User: A helix tyrosine, surrounded by charged residues, marks this site on 6,7-dimethyl-8-ribityllumazine synthase. What does a nanobody need to bind there?

The target is: MVLMVNLGFVIAEFNRDITYMMEKVAEEHAEFLGATVKYKIVVPGVFDMPLAVKKLLEKDDVDAVVTIGCVIEGETEHDEIVVHNAARKIADLALQYDKPVTLGISGPGMTRLQAQERVDYGKRAVEAAVKMVKRLKALEE

The starting nanobody is: QLQLVESGGGLVQAGGSMRLSCAASRNIRFAYTGWHRQAPGKQRELVAKIIGVATDYADSVKGRFTISRDNTKNTVYLQMNSLKVEDTAVYYCAARRLGPTGKYWGQGTQVTVSS

Folding the sequences together gives this model.
Amino acid sequence: MVLMVNLGFVIAEFNRDITYMMEKVAEEHAEFLGATVKYKIVVPGVFDMPLAVKKLLEKDDVDAVVTIGCVIEGETEHDEIVVHNAARKIADLALQYDKPVTLGISGPGMTRLQAQERVDYGKRAVEAAVKMVKRLKALEE
Amino acid sequence: QLQLVESGGGLVQAGGSMRLSCAASRNIRFAYTGWHRQAPGKQRELVAKIIGVATDYADSVKGRFTISRDNTKNTVYLQMNSLKVEDTAVYYCAARRLGPTGKYWGQGTQVTVSS
């Protein structure tokens, strides 16, 4: 039996040329795994992700949320602080709603070329989200 | 399979209180659970839900109703205070497991608030 998992995507508009490719690779992998991308929200940047993640977690038909973002060295002030703060809040939200939220965020500290070569980070985040849903569901039994 | 059984409904005077119970046949600590209600001639509406430790309520019941869960008894509760005639409805317990299994519904319990 194919386990169907309902995903929400939160995608950063910052560095959209890269996050668009990350999103498409992630969507293709979700389809391969038999998961459905039920909702997508595009946000300005990684700092803006926590509110969108919360809104998707509030939906009873979302099993997991996948974040997709790209932070290239030197493009924004306090790159490391922005990513760290978002990741910490996202982890708190996953615990609050008892649902997986996975990080498909390249950077901080990557060059543009490095980020372009790692568009699979979105795919890896989808893989992790589907695995977590399956494993948490097994604990119900 | 997950089965949901509601209890605690009945007749109550306006201003009174009532507690509904929904017993699950298995491990509801991973289920997304909620209470819905359907008044005569109206569509079923969400009243309260609990997802993880987060709770949410319909505006019409905020401050009067409280959803809670007792994992040791596999039971979800709806405490209803300051009841109004317009709260009269059949109340349904609902739960959803992770993944594609859809929602499970209880049979419903009638709550009638008299003036």

Reply: The structures and outcomes here all come from computational predictions assessed at the interface, not from measurements. Numbering runs sequentially along each chain rather than by an antibody scheme.

The tyrosine is the target's Y97, and the binder's CDR2 loop rests against it. CDR3 reaches target D60 and D63, the N-terminal segment and the acidic C-terminus.

User: What does A54→F/R96→M do to the binder?

Reply: Predicted affinity falls sharply. Originally, A54 in CDR2 lies against target Y97, and R96 in CDR3 hydrogen-bonds to the backbone of target D60. The mutant has no reliable placement. Phenylalanine may crowd the tyrosine, and methionine cannot donate that bond, but their effects are not separated.

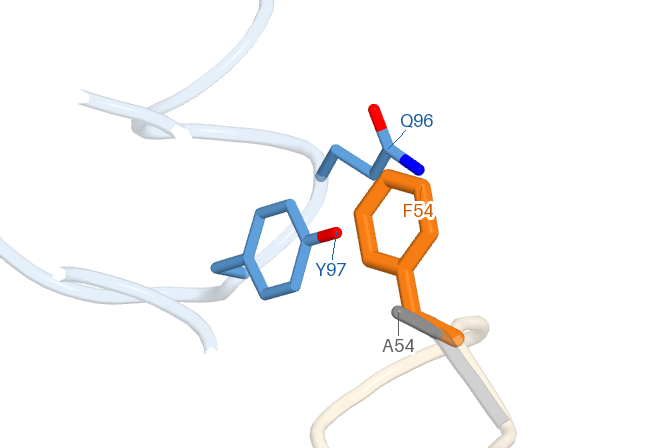
A54→F near target Q96 and Y97, with the old side chain gray, the new one orange and target residues blue. Only one of the repeated predictions is pictured each time, with dashes for its possible hydrogen bonds; only those that persist from model to model count as bonds in the text.

User: And A54→G/R97→N?

Reply: This mutant is far less likely to bind, by the model. Glycine removes the methyl group touching target Y97, while asparagine removes the CDR3 charge that pairs with target E140 and E141. Either loss could be responsible.

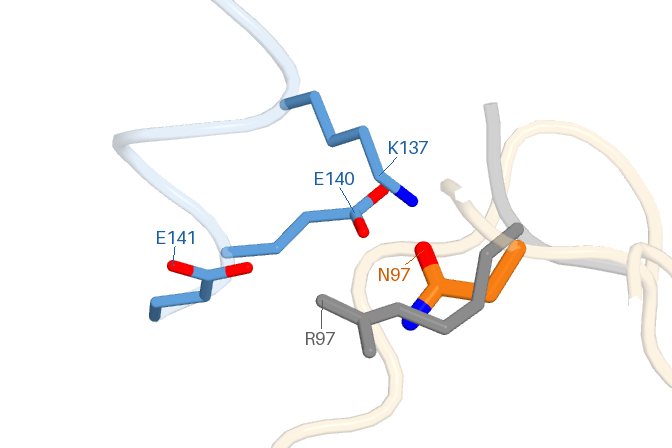
R97→N beside target K137, E140 and E141.

User: What about I51→Q/G99→Y?

Reply: The pair is predicted to impair binding severely. I51 in CDR2 nestles against target E58 and Y97, and the backbone of G99 in CDR3 hydrogen-bonds to target D63. Glutamine may be too polar for the first position, or tyrosine too bulky for the second.

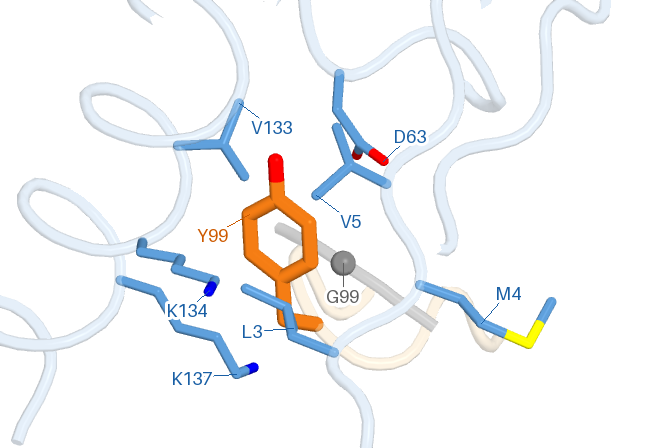
G99→Y among target M4, D63, V133 and K137.

User: How does Y32→G/K103→G fare?

Reply: Predicted affinity falls. Y32 in CDR1 has no consistent target contact, whereas K103 in CDR3 forms a salt bridge with target D60. Losing that contact may matter, or the glycines may loosen the loops, but the mutant's position is too uncertain to tell.

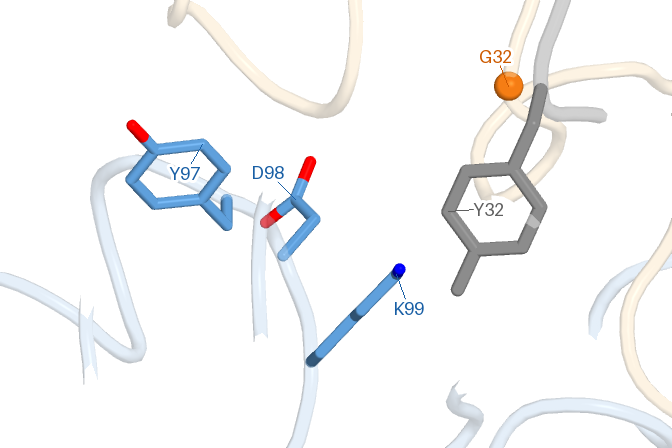
Y32→G near target Y97, D98 and K99.

User: And Y32→E alone?

Reply: Binding becomes much less likely in the model. Direct contacts do not explain this, since Y32 has no steady partner on the target. Its ring might support the binder's loops, and glutamate might be repelled by target D60 and D98.

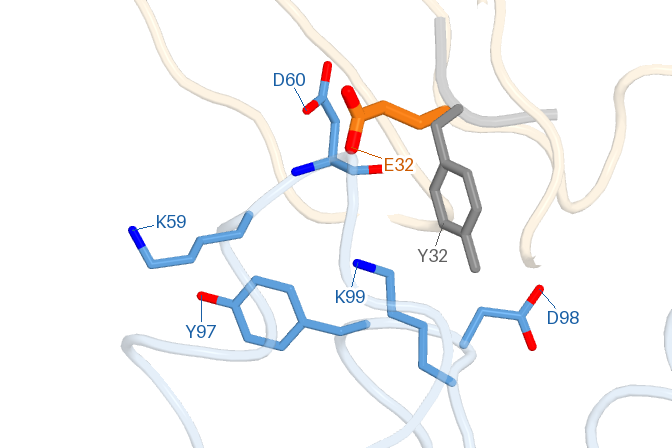
Y32→E near target D60, Y97, D98 and K99.

User: What happens with R97→Y?

Reply: There is a large drop in predicted affinity. The binder's arginine bridges to target E140 and E141, despite the like charge of target K137 nearby. Neutral tyrosine would ease that repulsion but forfeit the salt bridges, which appear to matter more.

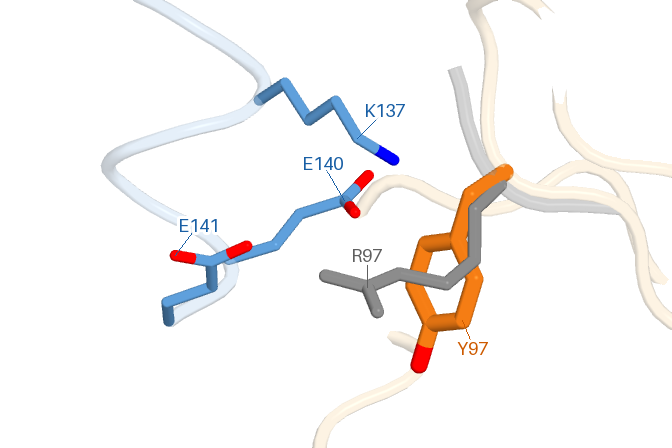
R97→Y beside target K137, E140 and E141.

User: What about K103→Y?

Reply: It is predicted to improve binding, and this mutant replaces the start as the running best. The salt bridge to target D60 gives way to a hydrogen bond and packing against the same residue. Tyrosine offers both a hydroxyl and a broad ring, which may serve better here than a flexible charged chain.

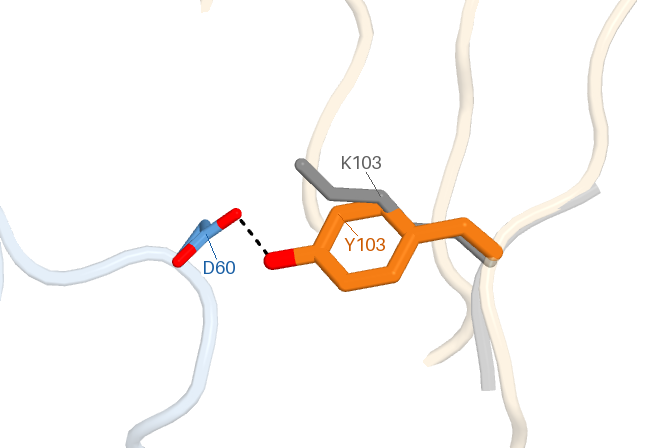
K103→Y beside target D60.

User: With Y103 kept, what does L98→Q do?

Reply: Predicted affinity falls steeply. In the running best, L98 of CDR3 fits against target D63, V133 and L136. The latter two are hydrophobic helix residues, so a polar amide probably gives up water there with little in return.

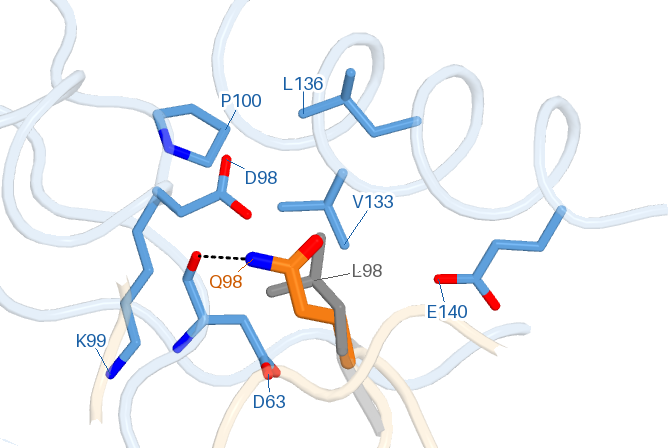
L98→Q among target D63, V133 and L136.

User: And R29→N/A54→Q?

Reply: The model makes this mutant far less likely to bind. R29 in CDR1 has a salt bridge to target D98 that asparagine cannot keep, and glutamine may not fit where A54 meets target Y97. The loss cannot be assigned to either substitution alone.

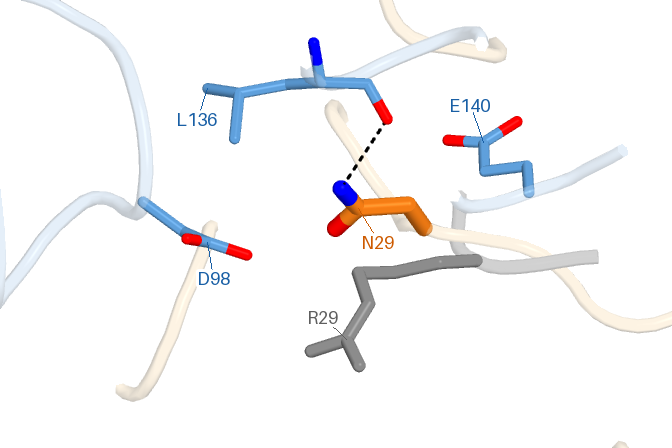
R29→N near target D98, L136 and E140.

User: How does G99→L compare?

Reply: It is predicted to impair binding greatly. G99 bonds to target D63 through its backbone, an approach that may leave no room for leucine. This suggests that the earlier tyrosine here could also be harmful by itself.

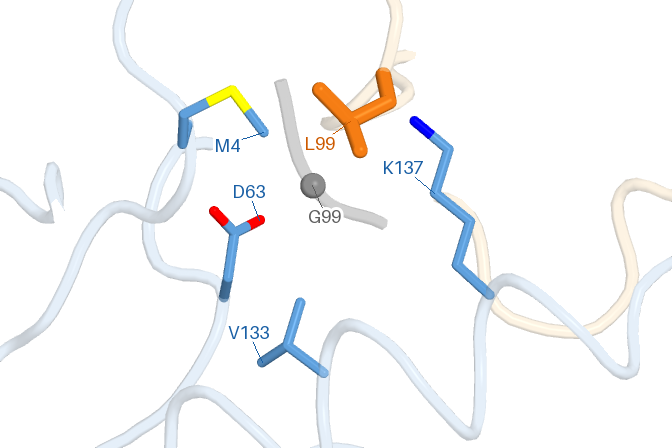
G99→L among target M4, D63, V133 and K137.

User: What comes of I28→K/V53→H?

Reply: Computed affinity ends up far below that of the running best. I28 in CDR1 touches target E141, while V53 in CDR2 lies against target Q96, their backbones hydrogen-bonded. Lysine near glutamate looks attractive, but no dependable complex emerges. Either new side chain may disturb the fit.

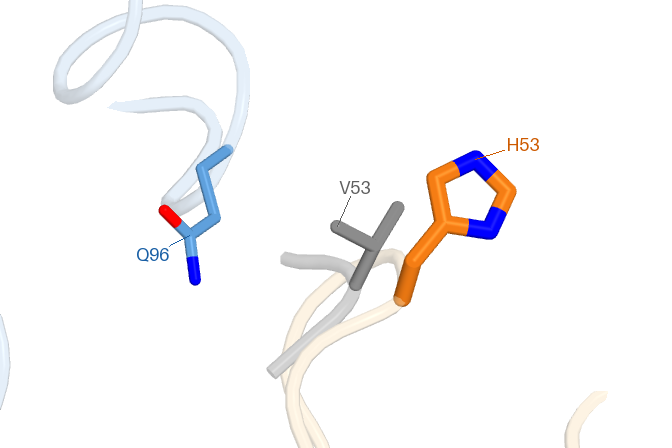
V53→H beside target Q96.

User: And R96→K?

Reply: Predicted affinity rises, so K96 joins Y103 in the running best. Arginine's hydrogen bond to the backbone of target D60 is replaced by a salt bridge to target D63. The charge is unchanged, so the gain may come from how the slimmer lysine positions it along this acidic loop.

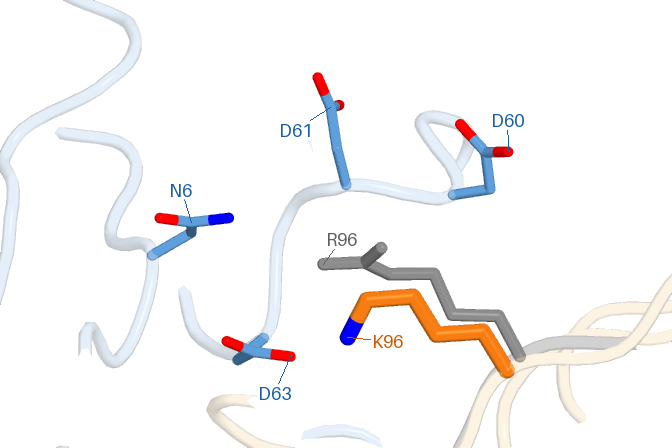
R96→K near target D60, D61 and D63.

User: On that background, what does R26→N/I51→K do?

Reply: A severe loss of binding is predicted. Asparagine gives up the salt bridge from R26 in CDR1 to target E141, and lysine puts a charge where I51 meets target E58 and Y97. Both polar replacements of I51 fare badly, though each comes with another substitution.

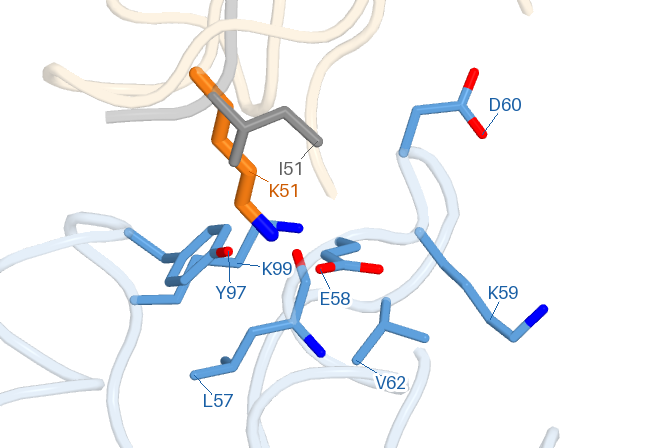
I51→K among target E58, Y97 and K99.

User: What about R97→N by itself?

Reply: This mutant is much less likely to bind, by the model. Short, neutral asparagine cannot maintain the salt bridges to target E140 and E141. Together with the tyrosine result, that points to a need for a long, positive side chain.

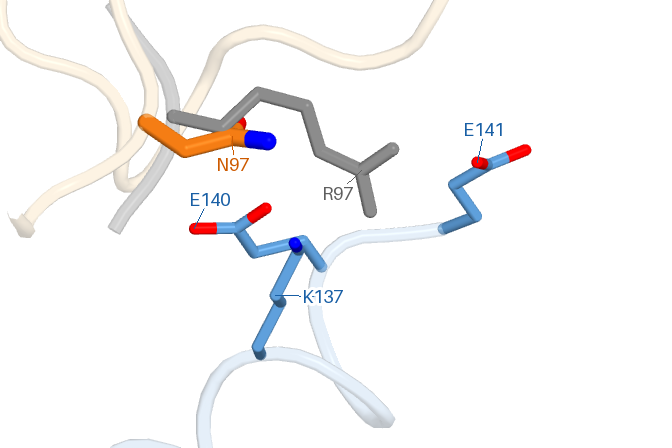
R97→N beside target K137, E140 and E141.

User: And G99→A?

Reply: Predicted affinity drops sharply. Alanine adds only a methyl group where the backbone bonds to target D63, yet the binder no longer settles convincingly. As with leucine, either space is too tight or the loop may need backbone angles that only glycine adopts easily.

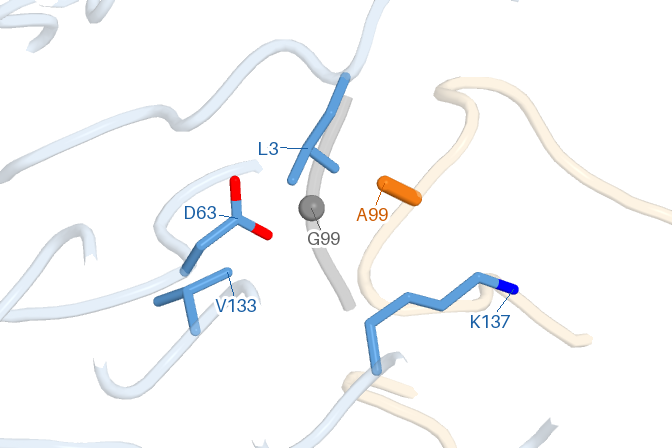
G99→A among target L3, D63, V133 and K137.

User: How does V53→T/P100→V fare?

Reply: The pair is predicted to improve binding, and both enter the running best. T53 keeps the backbone pairing with target Q96 and adds a hydrogen bond to that residue's backbone, threonine being valine-shaped with a hydroxyl. In CDR3, V100 touches target M1, whereas proline lies against L3 and M4. Binder R29 also gains packing against target L136 and E140, plus a backbone hydrogen bond to E140. Which substitution drives the gain is unresolved.

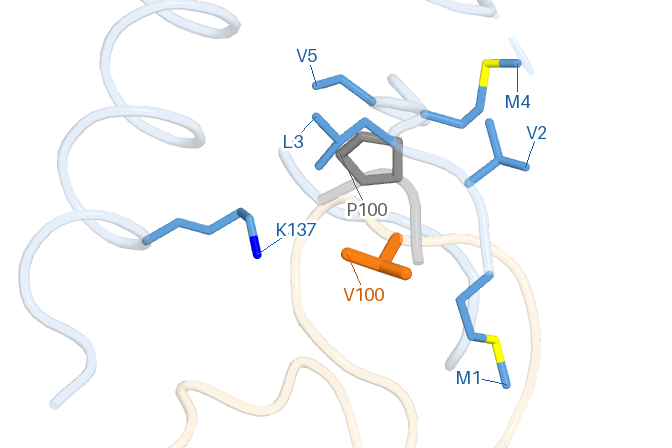
P100→V near target M1, V2, L3 and M4.

User: Which design comes out best overall?

Reply: The one carrying V53→T/R96→K/P100→V/K103→Y, with predicted binding far better than the start's and a confidently modelled interface. Some contacts shift in this complex: K96 rests against target D61, and Y103 retains only its packing against D60.

Its sequence is: QLQLVESGGGLVQAGGSMRLSCAASRNIRFAYTGWHRQAPGKQRELVAKIIGTATDYADSVKGRFTISRDNTKNTVYLQMNSLKVEDTAVYYCAAKRLGVTGYYWGQGTQVTVSS

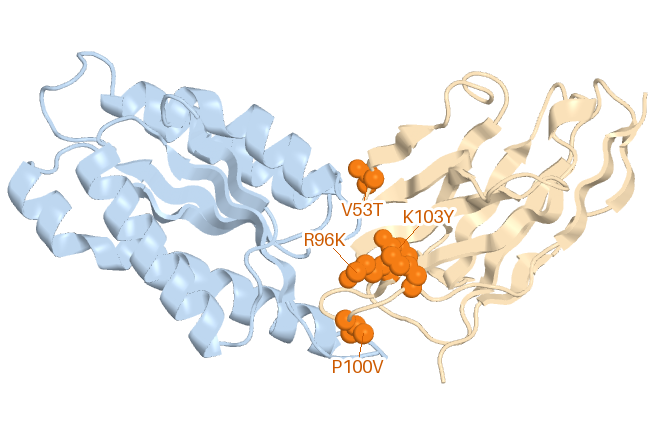
The whole final complex, with the target pale blue, the binder pale orange and side chains that differ from the start as orange spheres.

User: So what does this target want from a binder?

Reply: The predictions favor a CDR3 with positive R97 facing the target's acidic C-terminus, hydrophobic L98 against target V133, and G99 bringing its backbone to target M4 and D63. Along the target's D60 to D63 loop, they prefer lysine to arginine at binder position 96 and tyrosine to lysine at 103.

Evidence from paired substitutions is less direct. It favors nonpolar I51 and small A54 against target Y97, hydrogen-bonding T53 at target Q96, positive R29 by target D98, and V100 at the target's N-terminus.

The predictions argue against neutralizing binder position 97, making 98 polar, adding a side chain at 99 or placing an acid at 32.